Researcher: The starting design is a nanobody against uracil phosphoribosyltransferase, with both chains numbered sequentially rather than by an antibody scheme. How does it sit?

Target: MDITVVEHPLARHYLTILRDKDTAPESFRETTRRLCYLLLTEATARTPLAEGTVTTPLADTPGYRLAHQMVAVPVLRAGLGLLDAVLDLLPDVKVGYAGVARDEETALPQEYYYKIPDLSDSQVLILEPMLATGGSLSWAIEKVKGSGATDITAICVVAAPEGVKRINNDHPDVRIVAAGLDEGLNDHFYIVPGLGDMGDRLFGTY

Starting nanobody: DVQLVESGGGLVQPGGSLRLSCAASESTFNALMEAWYRQGPGEQRELVAVIILGRLIDYADSVKGRFTISRDNAKNMVYLLMSNLRPEDTAVYYCNRDDLGPWGQGTQVTVSS

Modelled complex:
Amino acid sequence: MDITVVEHPLARHYLTILRDKDTAPESFRETTRRLCYLLLTEATARTPLAEGTVTTPLADTPGYRLAHQMVAVPVLRAGLGLLDAVLDLLPDVKVGYAGVARDEETALPQEYYYKIPDLSDSQVLILEPMLATGGSLSWAIEKVKGSGATDITAICVVAAPEGVKRINNDHPDVRIVAAGLDEGLNDHFYIVPGLGDMGDRLFGTY
Amino acid sequence: DVQLVESGGGLVQPGGSLRLSCAASESTFNALMEAWYRQGPGEQRELVAVIILGRLIDYADSVKGRFTISRDNAKNMVYLLMSNLRPEDTAVYYCNRDDLGPWGQGTQVTVSS
Repeated sequence: MDITVVEHPLARHYLTILRDKDTAPESFRETTRRLCYLLLTEATARTPLAEGTVTTPLADTPGYRLAHQMVAVPVLRAGLGLLDAVLDLLPDVKVGYAGVARDEETALPQEYYYKIPDLSDSQVLILEPMLATGGSLSWAIEKVKGSGATDITAICVVAAPEGVKRINNDHPDVRIVAAGLDEGLNDHFYIVPGLGDMGDRLFGTY
Repeated sequence: DVQLVESGGGLVQPGGSLRLSCAASESTFNALMEAWYRQGPGEQRELVAVIILGRLIDYADSVKGRFTISRDNAKNMVYLLMSNLRPEDTAVYYCNRDDLGPWGQGTQVTVSS
């Protein structure tokens, strides 16, 4: 399996708070935001830089800026929980939107919202907090590739081996960064030990 | 459960204005994504306007500069102010929050002389 798991002690600490069933929605949202800074640090560790010159109040000196437009694509709804940290860390990021729901009768993905710019010269961060079966993430990857994306990283809080294997098989060019690689999926396709439903935990909609 | 109710539609002349409202059944409900969609006769539903995290606002190109989405946090209301309306804006308008639930009945907007 090809996945980067962030092993930073603070990431482990924050993930434990998210897993705790008694963590209230406000604390859950704030802890998700803090964990996402660490995920973003890992996801951007090799991001290309453009060289230039910057003028301080005292002198000109060499400077470096991001070489490419950064684009974040939250997979709705839970991906919105990671977007706040992305906006804070990368204030010039553009945001694309990808919404998919499961059709209750067919169990097939159904697109309900999609707005993604041309991505042919961009570094794309797909925000998928819960990589379970890989269906939603695979769908989102196809959409961004259809808009020209070639540099794609998925940012997850927790992932199941089932979903990771699916993405590695279907999209070997996509990097996966997560805070945890869990045991697997249960009979209802929830990640175990997991942290529950990310959307419900973020909003308190149990 | 939160229920969403659209209102404010009607018949209006070209160049006119309308304000659509989206009311939640619970005044304390907070959404990360609030959106307006529309569906014209024989057309697919399309996104018109969206507020993400109370921070990011985006519009369909066809309505940019003419429509304004806004939120009143105290009333837990979302609005769509439509100005300089055109016949092609004729549609049923729907609101959605956090991709919740099946679509409601919406509110009809008809732009006709």

Modeller: Mostly through CDR2. Its I52, L53 and L56 lie against the target's L83, D84, L87, V95 and Y97, while R55 pairs with target D84 and D88, and D58 with target K115. Nanobody L32 in CDR1 and D98 in CDR3 reach target F203, and framework L47 meets target Y113. All structures and effects on binding here come from computation, not experiment.

Researcher: The first variant has I52L and L53F in CDR2, where I52 touches target Y97 and L53 touches L83 and D84. What happens?

Modeller: It outperforms the start by a wide margin in silico and becomes the reference. L52 adds target L83 and V95, F53 adds L87, and the nanobody's L47 and V50 settle against Y97, although R55 loses target L87 and D88. Fuller coverage of this hydrophobic patch probably helps, but neither mutation can take sole credit.

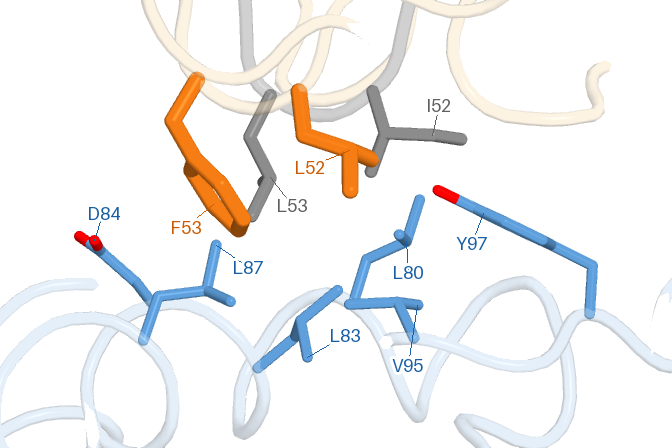
I52L and L53F near target L83, L87, V95 and Y97, with old side chains gray, new ones orange and target residues blue. Throughout, dashed lines are the polar contacts of just the one model drawn; the text counts only contacts that most of the models share.

Researcher: F53 now rests on the target helix at L83, D84 and L87. What about F53V?

Modeller: That underperforms the reference in silico. Valine falls short of target L87, and neighbouring nanobody residues lose some packing on V95 and Y97. R55 recovers its contacts with L87 and D88, which apparently does not compensate for the missing ring.

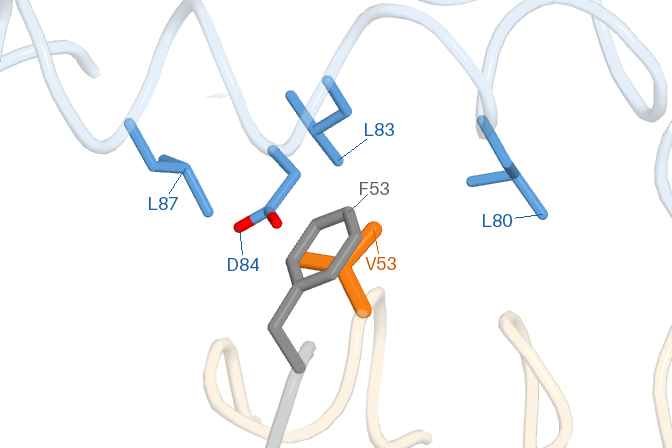
F53V beside target L80, L83, D84 and L87.

Researcher: Take R55H with L100S. R55 forms a salt bridge with target D84, and L100 in CDR3 lies against target R77.

Modeller: The pair underperforms in silico. H55 finds no lasting partner, while S100 still touches R77. The cost could come from the lost salt bridge or the smaller, polar residue at 100.

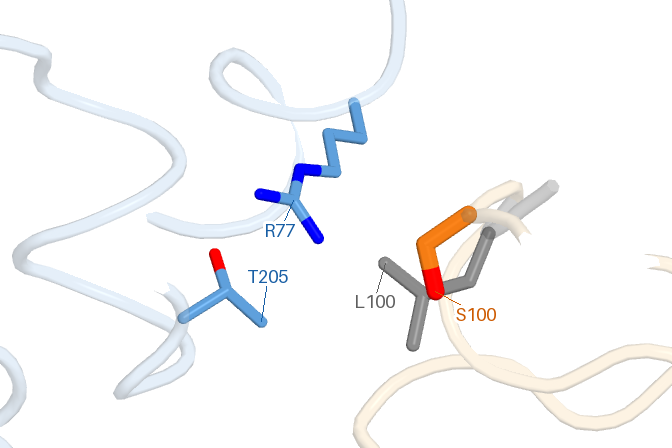
L100S beside target R77 and T205.

Researcher: Suppose F53V, at that same helix contact, comes with D99G. In CDR3, D99 touches target L76 and hydrogen bonds to Y112.

Modeller: In silico, this variant underperforms too. V53 keeps only target L83, and G99 loses both partners, though R55 gains contacts. Since F53V is unfavorable alone, glycine's share is unclear.

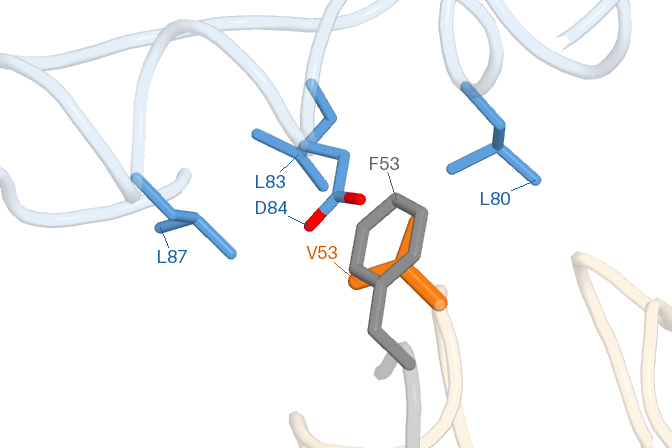
F53V with target L80, L83, D84 and L87.

Researcher: And F53W, replacing the phenyl ring on target L83, D84 and L87 with an indole?

Modeller: It underperforms the reference in silico. W53 keeps all three, adds target G81 and hydrogen bonds to the backbone of L80. The contacts do not explain the decline; perhaps the larger ring fits less comfortably.

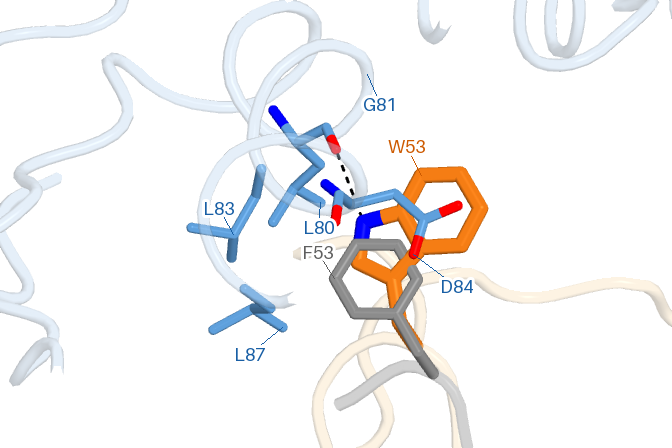
F53W among target L80, G81, L83, D84 and L87.

Researcher: Another variant joins F53W to N30S and Y59V. N30 in CDR1 has a backbone hydrogen bond with target R29, and Y59 in CDR2 only grazes target K115.

Modeller: Together they underperform heavily in silico. S30 lets go of R29, V59 remains marginal, and framework W103 loses target Y112, while W53 spreads over the helix. The drop exceeds that of F53W alone, suggesting a further cost from one or both added mutations.

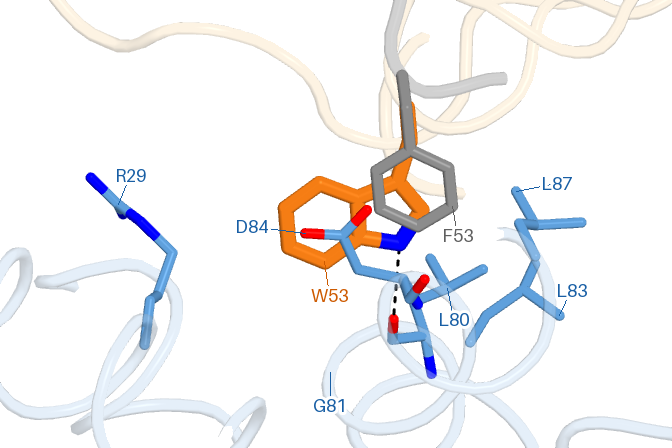
F53W with target R29, L80, G81, L83, D84 and L87.

Researcher: What about F53V with R55G, changing both the ring on the target helix and the arginine paired with D84?

Modeller: The variant roughly matches the reference in silico, so neither mutation is kept. V53 touches only target D84, G55 has no stable contact, and L52 takes over L87 from L56. Glycine seems to offset the valine penalty, perhaps by freeing the loop, although the contacts do not show why. The salt bridge is apparently dispensable in this setting.

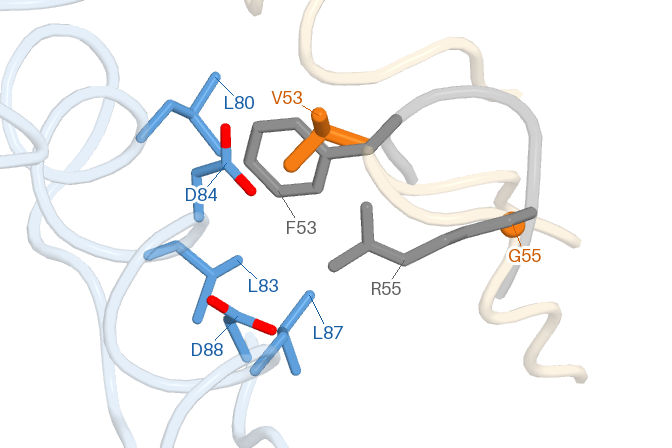
F53V and R55G near target L83, D84, L87 and D88.

Researcher: Consider N30W and D58Y. N30 has its backbone bond with target R29, and D58 a salt bridge with target K115.

Modeller: This underperforms severely in silico, and the nanobody has no reliable predicted placement, so new contacts cannot be described. Either bulky aromatic might crowd a site that held a small polar residue.

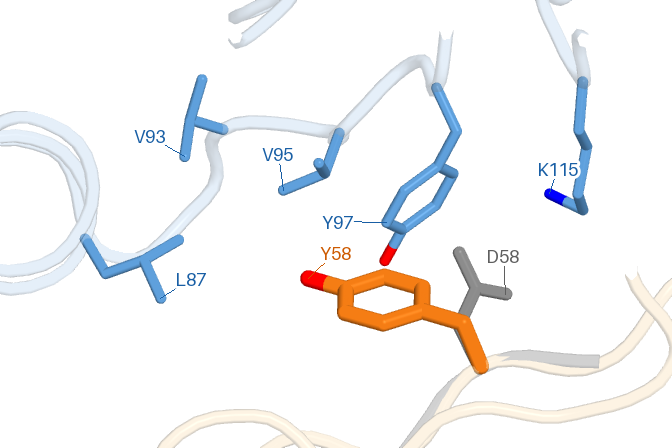
D58Y near target V95, Y97 and K115, with the variant laid onto the reference's pose.

Researcher: How about L52P and F53Y? L52 covers target L83, V95 and Y97, next to F53 on L83, D84 and L87.

Modeller: Again the variant underperforms by far in silico, and its binding pose is uncertain. Proline may distort CDR2, or tyrosine's hydroxyl may suit the hydrophobic surface poorly; the two cannot be separated.

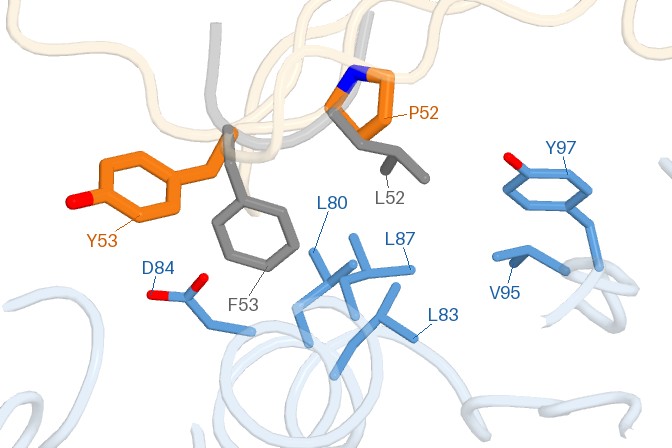
L52P and F53Y near target L83, L87, V95 and Y97, overlaid on the reference's pose.

Researcher: Y59 only brushes target K115. What does Y59H do?

Modeller: It is about level in silico, and the reference stands. H59 makes no persistent contact, consistent with a peripheral position.

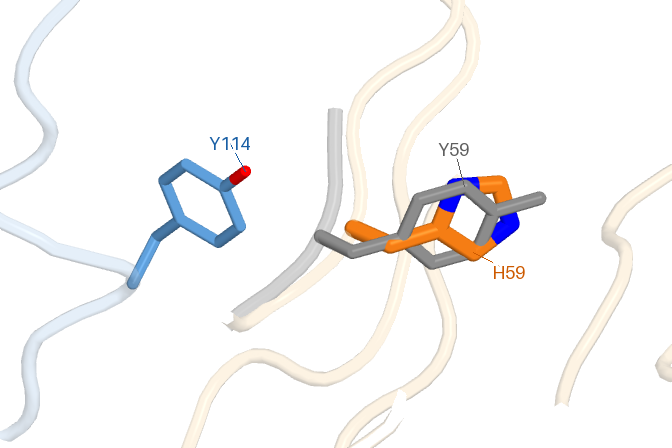
Y59H beside target Y114.

Researcher: And L56R, where the CDR2 leucine leans on target L87?

Modeller: It outperforms the reference in silico and replaces it. R56 still lies on L87 and adds a hydrogen bond to the backbone of target V93. Nanobody L52 trades V95 for L87, R55 gains a bond to the D84 backbone, and D58 loses its salt bridge with K115. Arginine probably suits this edge of the patch because its carbon chain packs while its tip reaches a polar partner.

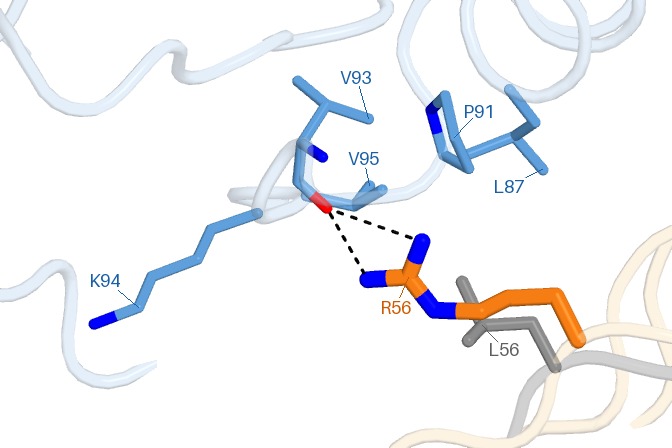
L56R among target L87, P91, V93, K94 and V95.

Researcher: From that reference, what about F53H and D99A? F53 still covers target L83, D84 and L87, and D99 touches L76.

Modeller: The combination underperforms in silico. H53 hydrogen bonds to the backbone of target L80 and D84, but both it and L52 lose L87. A99 keeps L76, and nanobody F29 gains contacts around target E26. Polar bonds may be a poor exchange for covering L87, though D99A could contribute.

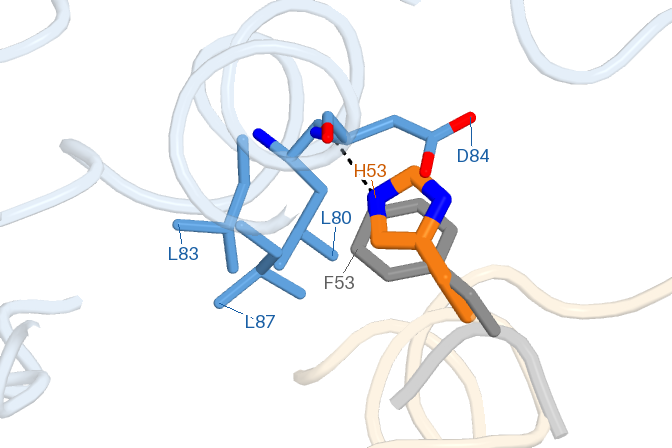
F53H beside target L80, L83, D84 and L87.

Researcher: L52 currently touches target L83, L87 and Y97. How does L52F fare?

Modeller: It underperforms sharply in silico. F52 keeps target L83 but exchanges L87 and Y97 for L80 and V95, and nanobody M33 loses target L76. The rigid ring probably cannot fit the space leucine occupies.

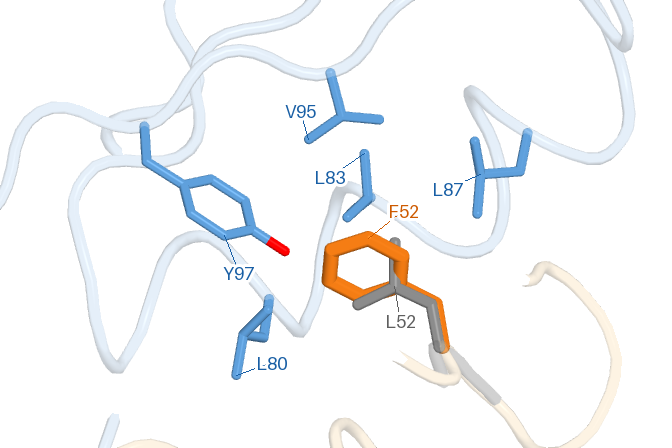
L52F among target L80, L83, L87, V95 and Y97.

Researcher: What of D98N in CDR3, where the aspartate rests against target F203?

Modeller: There is little difference in silico, and it is not carried forward. N98 keeps the F203 contact, which suggests that the charge matters little here.

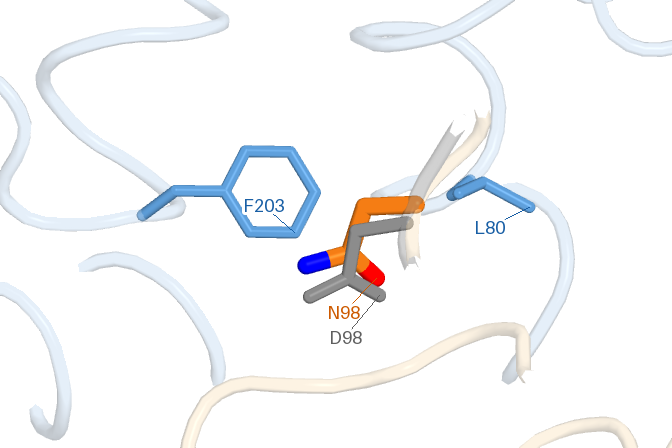
D98N beside target L80 and F203.

Researcher: Take G54Q in CDR2 with L100R and G101K in CDR3. Neither glycine has a steady partner, and L100 lies on target R77.

Modeller: The trio outperforms the reference in silico and is kept. K101 packs against target Y112 and hydrogen bonds to it, while framework R45 loses that contact. Q54 stays unengaged, and R100 puts a positive charge near target R77, which would normally be unfavorable. K101 is a plausible source of the gain, but no variant isolates it.

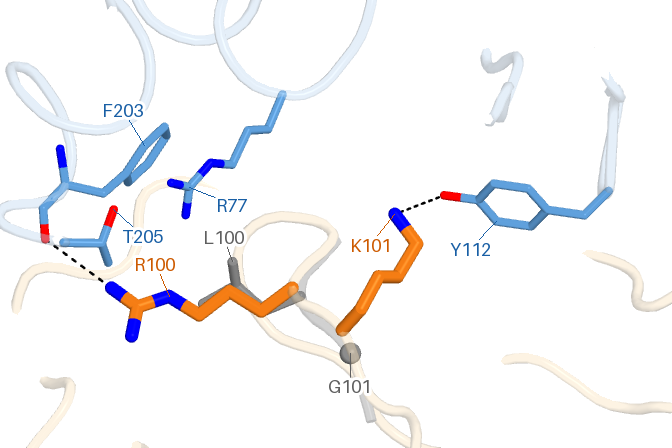
L100R and G101K near target R77, Y112, F203 and T205.

Researcher: Which design is best overall?

Modeller: That one, carrying I52L, L53F, G54Q, L56R, L100R and G101K. It far outperforms the start in silico, and its interface is predicted with confidence.

Final nanobody: DVQLVESGGGLVQPGGSLRLSCAASESTFNALMEAWYRQGPGEQRELVAVILFQRRIDYADSVKGRFTISRDNAKNMVYLLMSNLRPEDTAVYYCNRDDRKPWGQGTQVTVSS

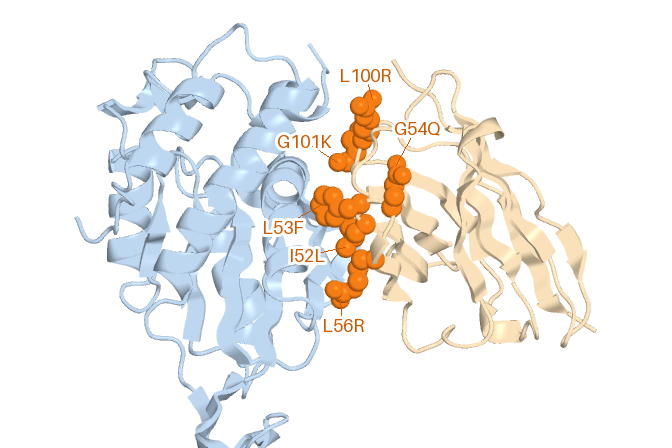
The whole final complex, with the target pale blue, the nanobody pale orange and side chains that differ from the start as orange spheres.

Researcher: So what does this target want from a binder?

Modeller: The predictions favor close hydrophobic coverage of target L83, L87, V95 and Y97, with leucine at nanobody position 52 and phenylalanine at 53. At 56 they favor arginine, which can both pack on L87 and reach the V93 backbone. Around this core, nanobody L32 and M33 cover target L80, Y37 meets Y113, and D99, K101 and W103 gather on Y112, though their individual contributions are untested. Position 59 tolerates histidine and 98 asparagine, while the value of R55's salt bridge seems to depend on its neighbours.

The predictions argue against phenylalanine at 52 and against valine or tryptophan as lone changes at 53. The pairs L52P with F53Y and N30W with D58Y are also best avoided, and F53H is suspect. Side chains that fit the patch appear to count for more than extra bulk or additional hydrogen bonds.